The surface this nanobody covers is a patch of strands, loops and helices on a GNAT family protein from Pseudomonadota, where aromatic and aliphatic side chains lie among polar groups and exposed backbone. Every structure and binding effect described here is computed, and none is measured.

Target sequence: MRLLYGEPERVAAWVTERIPDMVIEAGTYQAIGIVDDSENLIAGVIYNHYTGSDISMHVAAEHGRLWAKPEILHGLFAFPFNQLNCRRVTGFVDSTNLHTLSFDQKLGFRIEGRLRDATPHGDMFILGMTRKECRWLETKNGKIDQNRSAA

Starting nanobody: QVQLQESGGGLVQAGGSLRLSCAASGNIFRIISTGWYRQAPGKEREFVAGILGARYTEYADSVKGRFTISRDNAKNTVYLQMNSLKPEDTAVYYCAVGRRLSIYTADDYDYWGQGTQVTVSS

In silico complex, binder last:
């Protein structure tokens, strides 16, 4: 299982199929995928609404939580925090999606707001994580995940 | 409102190296991406490499492993280190900058340099 860079349209299509009512415009996002050994997408992240200090992360996944290993999480958070120099990341979770809410809080996201009637099912939670709160930026090798290989 | 100055082009023998520079000035607020494109005579302009933010990079397959893009934020300058040059790399090289998260197509970039000639002899 590995991170997939450089195929943002493939990853974004895969993610938007799995997040209801998500609208995304060409040129306004980046995306990083997670693929299995057969090169099939098993999770993906769309990054959009970059302000310099902040970027939004939209995650979709299949096959439970097995994709969320420390090495994978490092790459997903190093992109906004180290490569784009964000001070924070923002997430959005439907208030009825208790499994995703619990998972995001275990990753280190905090609830920062509740948007009333923002989804077809009710409310939307606004989640945030600051750079200081993010525990996924340290690597045992000290490498900064900056460069994408040709392979 | 944004001016781009490429430099570092020239004549080099096959197997040699060059480093191109792209210096940006003017209203550079929220410029977040830089791309390098090249155009050989009689061919379409093609993507070579791009950098988003400080360290997220992409390369055309034909240059992977030979070319490296990097950014010096203190100088507002992006570099293209070109190693193991081939005659097929002969082209005018253009830098471009943009404010979009996408870095893959020419439409992703808002401002373009005038280009610098790279000629690789056999």
């Amino acid at each position: 299982m590995r991170l997939l860079y450089g195929e943002p349209e493939r990853v974004a299509a895969w993610v938007t199929e799995r997040i209801p009512d998500m609208v995304i415009e060409a040129g306004t996002y980046q995306a990083i995928g997670i693929v299995d050994d057969s090169e099939n997408l098993i999770a993906g992240v769309i990054y959009n609404h970059y302000t310099g200090s902040d970027i939004s992360m939209h995650v979709a996944a299949e096959h439970g939580r097995l994709w969320a290993k420390p090495e994978i999480l490092h790459g997903l958070f190093a992109f906004p925090f180290n490569q784009l120099n964000c001070r924070r990341v923002t997430g959005f979770v439907d208030s009825t999606n208790l499994h995703t809410l619990s998972f995001d809080q275990k990753l280190g996201f905090r609830i920062e707001g509740r948007l009333r009637d923002a989804t077809p099912h009710g409310d939307m939670f606004i989640l945030g994580m600051t750079r200081k709160e993010c525990r996924w930026l340290e690597t045992k090798n000290g490498k900064i995940d900056q460069n994408r290989s040709a392979a | 409102q944004v001016q781009l100055q490429e430099s570092g082009g020239g004549l080099v023998q096959a197997g040699g190296s060059l480093r191109l520079s792209c210096a940006a000035s003017g209203n550079i607020f929220r410029i977040i991406s830089t791309g390098w494109y090249r155009q050989a005579p009689g061919k379409e302009r093609e993507f070579v490499a791009g950098i988003l933010g400080a360290r997220y990079t992409e390369y055309a397959d034909s240059v992977k492993g030979r070319f490296t893009i990097s950014r010096d934020n203190a100088k507002n300058t992006v570099y293209l280190q070109m190693n193991s040059l081939k005659p097929e790399d002969t082209a005018v090289y253009y830098c471009a900058v943009g404010r979009r998260l996408s870095i893959y197509t020419a439409d992703d970039y808002d401002y373009w340099g005038q280009g610098t000639q790279v000629t690789v002899s056999s």

Residues are numbered sequentially along each chain, without an antibody numbering scheme. Mutations are always in the binder, and each step is made on the best design so far and compared with it.

## Step 1: I32D, A54R, Y56S

Binder I32 in CDR1 rests on target Y50. In CDR2, A54 shares a backbone hydrogen bond with target Q83, while Y56 bonds to the backbone of target G6 and packs against Q30 and F79. What do I32D, A54R and Y56S do together?

Result: The trio is predicted to impair binding, and no reliable pose emerges. Lost nonpolar packing is a plausible cause, though no single mutation can be blamed.

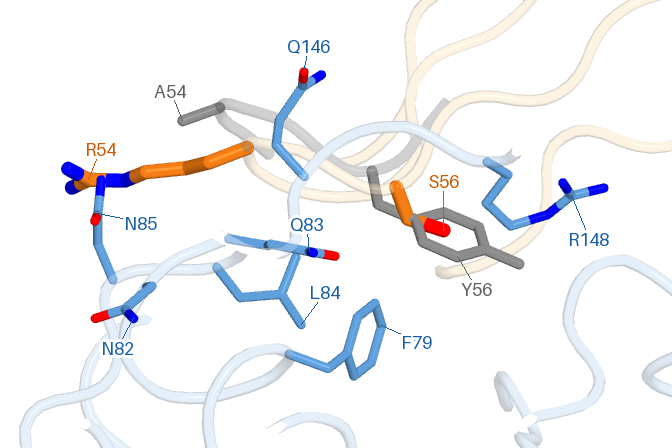
Y56S and A54R overlaid on the earlier pose near target F79, Q83 and L84, with old side chains gray, new ones orange and target residues blue. Here and below, any dashes link polar atoms that lie close in one sampled model; the text follows the consensus of the predictions, so the two can differ.

## Step 2: L52D, L101K, Y104G

Binder L52 in CDR2 sits against target Q30, F79 and L84. In CDR3, L101 contacts target T28, Y29, N48, Y50 and I55, its backbone bonding to Q30, and Y104 leans on target P8. How do L52D, L101K and Y104G fare?

Result: They come out behind in the prediction, with the binder's placement uncertain. Putting charges where two leucines met largely nonpolar surfaces is probably costly.

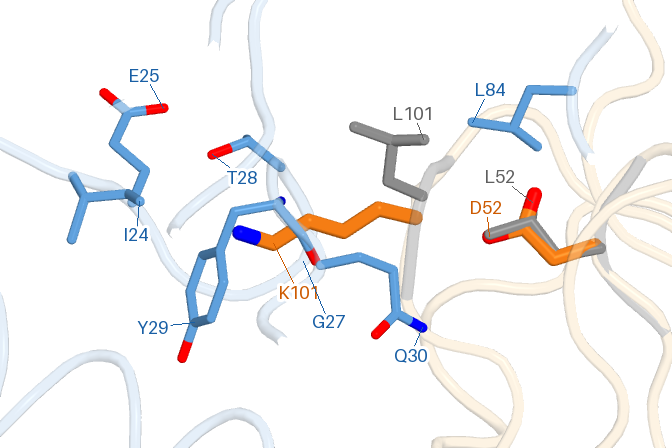
L101K and L52D overlaid on the earlier pose, with target T28, Y29, Q30 and L84.

## Step 3: Y56K, T57Y, Y104Q

Binder Y56 touches target G6, Q30 and F79, its CDR2 neighbor T57 has no steady contact, and Y104 touches target P8. What follows from Y56K, T57Y and Y104Q?

Result: The combination is predicted to impair binding and gives no dependable pose. One possible reason is that lysine lacks the flat packing face of Y56.

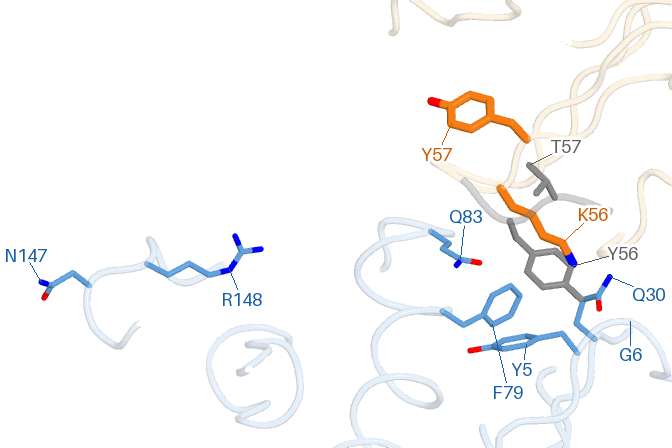
Y56K and T57Y beside target Y5, G6, Q30 and F79.

## Step 4: G53H, L101T, D108S

Binder G53 in CDR2 grazes target Q83 and L84, and D108 in CDR3 grazes target G27. L101 packs widely, including on target Y29, Y50 and I55. What is the effect of G53H, L101T and D108S?

Result: This variant falls behind in the prediction and has no settled pose. Threonine may be too short to replace leucine, although the other mutations could contribute.

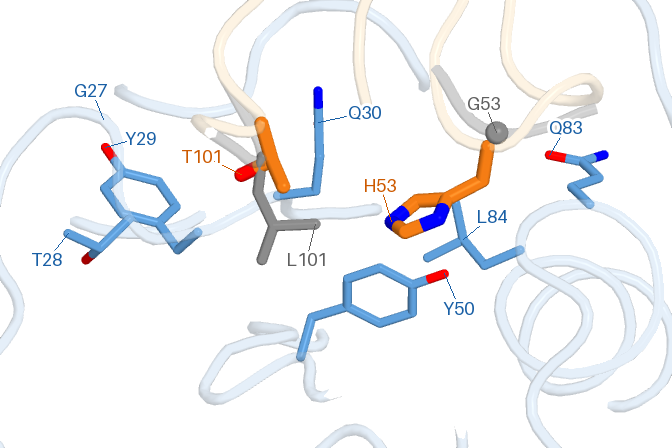
L101T and G53H overlaid on the earlier pose, near target Y29, Y50, Q83 and L84.

## Step 5: R100F

Binder R100 in CDR3 lies against target G27. How does R100F, an aromatic ring in place of a charge, compare?

Result: It is predicted to impair binding, leaving the pose uncertain. This loop position may suit a flexible polar side chain better than a hydrophobic ring.

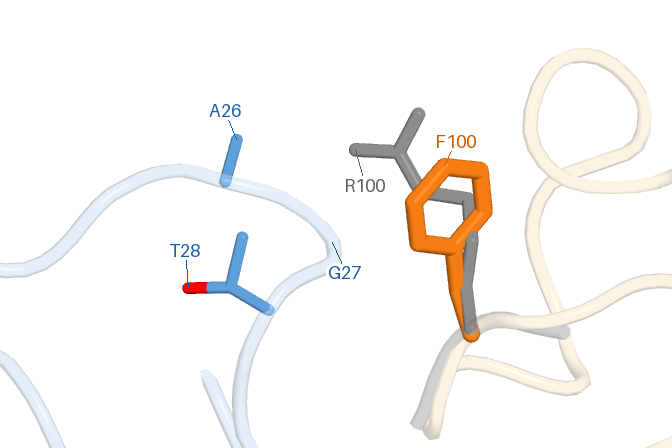
R100F overlaid on the earlier pose, beside target A26, G27 and T28.

## Step 6: E58Q

Binder E58 in CDR2 only brushes target G6. What happens when E58Q removes its charge?

Result: The mutation is predicted to improve binding and is carried forward. Q58 still only brushes G6, but binder Y56 gains a hydrogen bond to the backbone of target A31, while binder L101 loses contact with target T28. The benefit may be indirect, with a neutral neighbor letting Y56 settle.

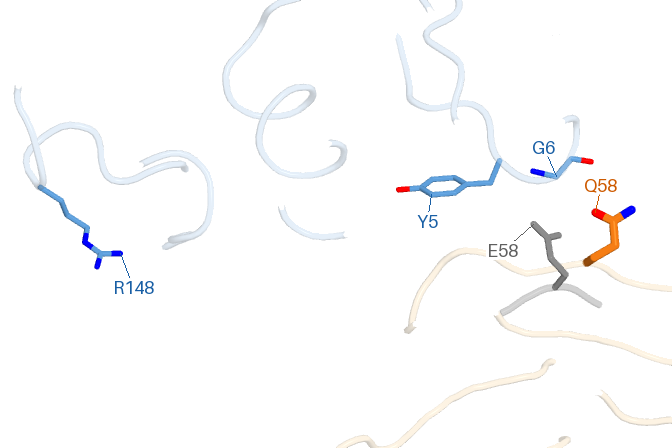
E58Q near target Y5, G6 and R148.

## Step 7: L52F

Binder L52 nestles among target Q30, F79 and L84. What does the larger hydrophobic side chain of L52F do?

Result: It comes out far behind in the prediction, without a trustworthy pose. The site seems to select for shape as well as hydrophobicity, and a rigid ring may not fit.

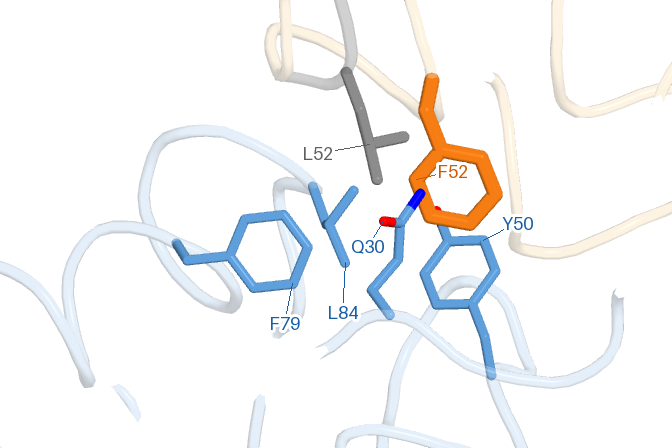
L52F with target Q30, Y50, F79 and L84.

## Step 8: R99Y

Binder R99 in CDR3 makes only glancing contact with target Y50. How does R99Y fare?

Result: The swap is predicted to impair binding, and the binder cannot be placed reliably. So faint a contact does not explain the loss.

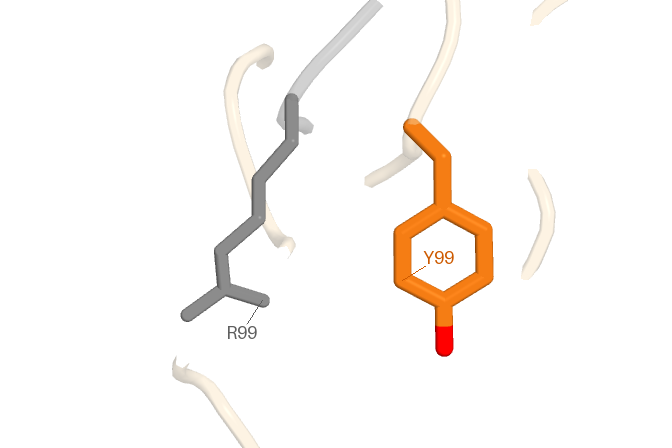
R99Y, with no target residue close enough to be drawn.

## Step 9: R30Y

Binder R30 in CDR1 hydrogen-bonds to the backbone of target T51 and lies along T51 and G52. What does R30Y change?

Result: Tyrosine comes out behind in the prediction, with no clear pose. Arginine's long reach and hydrogen-bond donors probably suit this exposed backbone better.

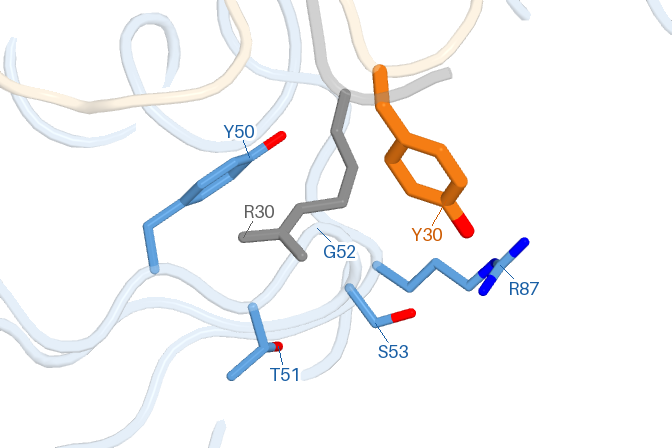
R30Y beside target Y50, T51 and G52.

## Step 10: I32D

Binder I32 now packs against both target Y50 and L84. What does I32D do alone?

Result: It is predicted to impair binding greatly, and no reliable pose is found. Aspartate likely gives up hydrophobic packing and pays to shed water beside these two side chains.

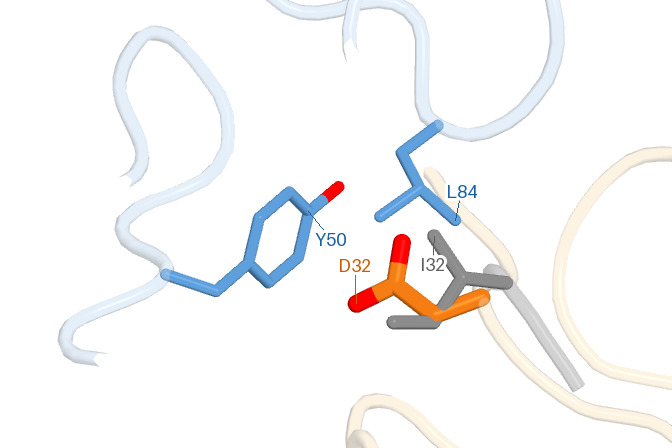
I32D overlaid on the earlier pose, with target Y50 and L84.

## Step 11: A54S, R55V, R100Q

In the best design so far, binder A54 just grazes target Q83, R55 packs on that same residue, and R100 has no steady contact. How do A54S, R55V and R100Q perform together?

Result: They come out far ahead in the prediction, and all three are kept. The backbones of S54 and V55 both hydrogen-bond to target Q83, and V55 packs on target Y5 as well as Q83. Binder Y56 adds packing on target A31, while Q100 remains without a steady partner. CDR2 appears to seat more closely, but the credit cannot be divided among the mutations.

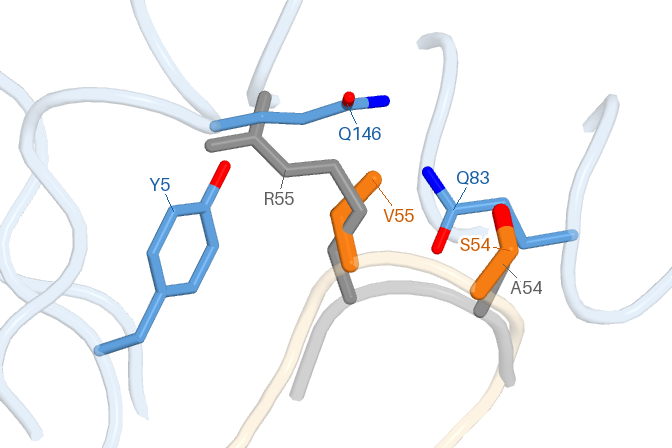
R55V and A54S with target Y5, Q83 and Q146.

## Step 12: L52Y, V55I, S102R

Binder L52 contacts target Q30, F79 and L84, V55 meets target Y5 and Q83, and S102 in CDR3 rests on target G27. What comes of enlarging all three with L52Y, V55I and S102R?

Result: The set is predicted to impair binding severely, and the pose becomes uncertain. Crowding at position 52 would fit the L52F outcome, though the other two mutations are not tested separately.

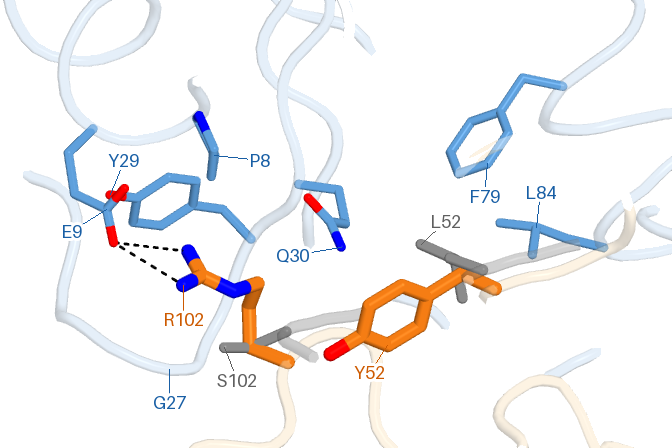
L52Y and S102R near target G27, Y29, Q30, F79 and L84.

## Step 13: I103A

Binder I103 in CDR3 scarcely reaches target Q30. What does trimming it with I103A do?

Result: The variant lands far behind in the prediction. A103 has no steady contact, and binder Q58 and L101 lose their packing on target G6 and Y47 respectively, although binder S54 gains some on target Q83. Isoleucine may brace the binder's loops, as its direct contact hardly explains so large an effect.

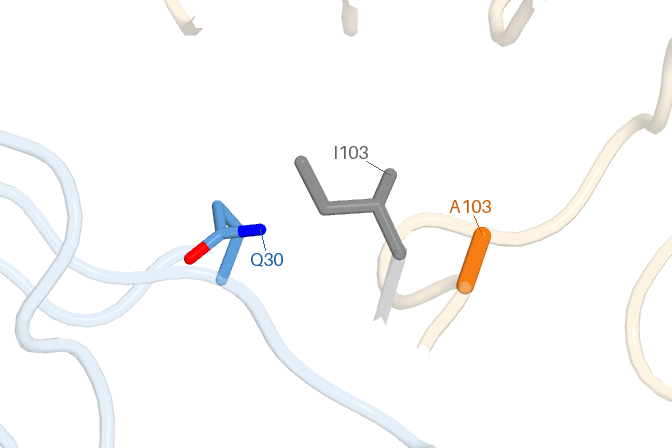
I103A beside target Q30.

## Step 14: Y104N

Binder Y104 began against target P8 but now has no steady contact. How does Y104N compare?

Result: It is predicted to improve binding and is carried forward. N104 hydrogen-bonds to target E9, so a short amide probably suits this acidic neighbor better than an idle ring. Glycine and glutamine here appear only alongside other mutations, so their own effects are unknown.

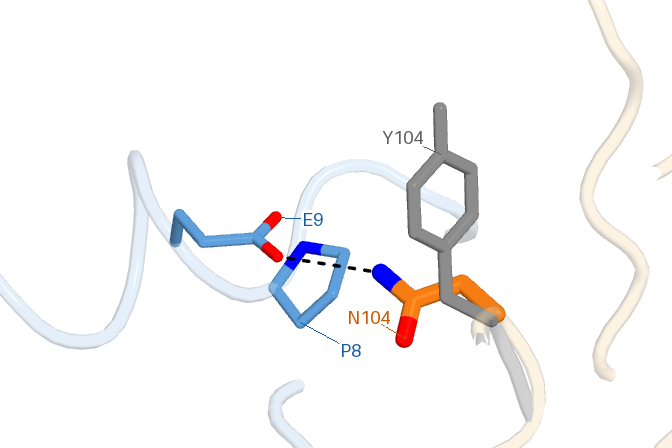
Y104N with target P8 and E9.

## Step 15: Q58Y

Binder Q58 now packs on target G6. What is the effect of Q58Y?

Result: Tyrosine comes out behind in the prediction, even though it keeps G6 and also reaches target P8. The contacts do not account for this, and touching more of the target need not help.

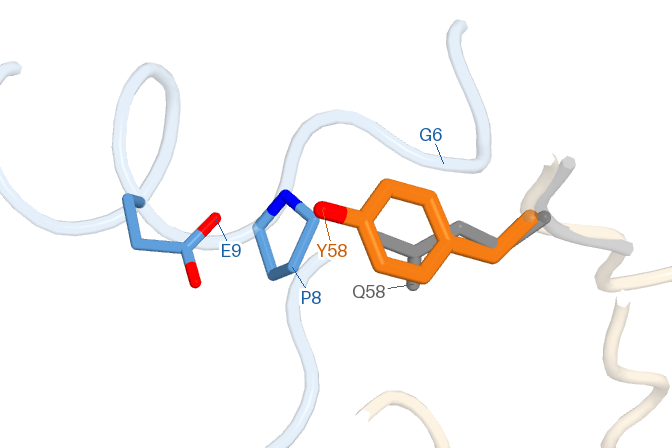
Q58Y beside target G6, P8 and E9.

## Step 16: Y56S

Binder Y56 packs on target Y5, G6, Q30, A31, I32 and F79, hydrogen-bonding to Q30 and to the backbones of G6 and A31. What does Y56S do alone?

Result: It is predicted to impair binding greatly, and the pose shifts. Serine only skims target Y5, Q30 and F79. Binder V55 and L101 lose their backbone bonds to target Q83 and Q30 respectively, and binder Q58 leaves target G6. The tyrosine thus seems to anchor both CDR2 and CDR3.

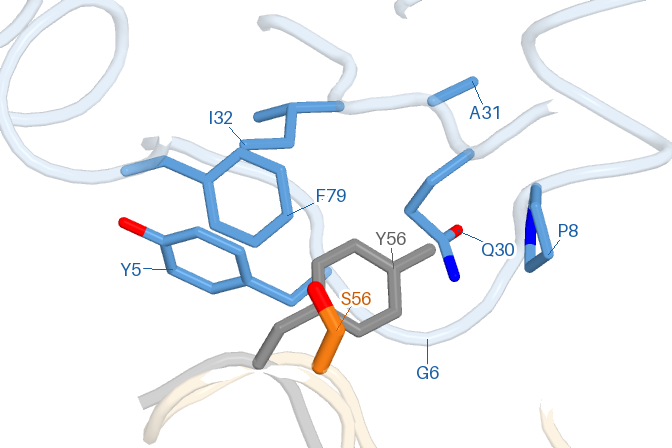
Y56S with target Y5, G6, Q30, A31, I32 and F79.

## What the target favors

The best design overall is that of step 14, carrying A54S, R55V, E58Q, R100Q and Y104N. It comes out far ahead of the start in the prediction, with a confidently modelled interface.

Final nanobody: QVQLQESGGGLVQAGGSLRLSCAASGNIFRIISTGWYRQAPGKEREFVAGILGSVYTQYADSVKGRFTISRDNAKNTVYLQMNSLKPEDTAVYYCAVGRQLSINTADDYDYWGQGTQVTVSS

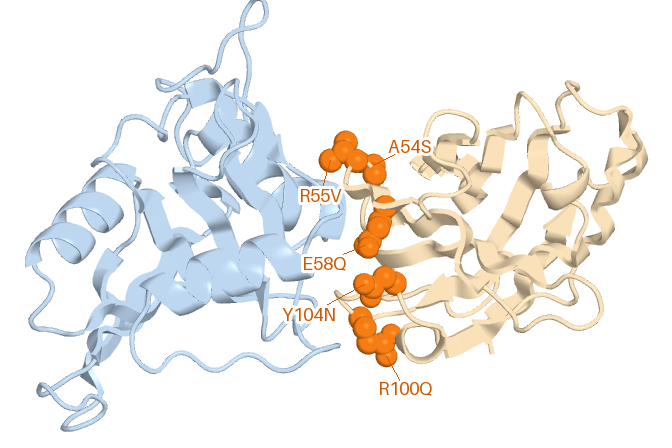
The whole final complex, with the target pale blue, the binder pale orange and side chains that differ from the start as orange spheres.

At the core, the predictions favor tyrosine at binder position 56, packing and hydrogen-bonding around target G6, Q30 and A31. They also favor aliphatic side chains: binder L52 against target F79 and L84, and binder I32 against target Y50 and L84. Binder L101 spans target Y29, Y47, Y50 and I55, though it is never mutated alone.

Around that core, they favor binder R30 at the backbone of target T51, a neutral glutamine at binder 58, and binder N104 bonding to target E9. Binder S54 and V55, which bond to target Q83 through their backbones, are favored as a set with Q100.

The predictions argue against shrinking binder Y56 or I103, putting an acid at binder 32, and placing aromatic rings at binder 30, 52, 58, 99 or 100.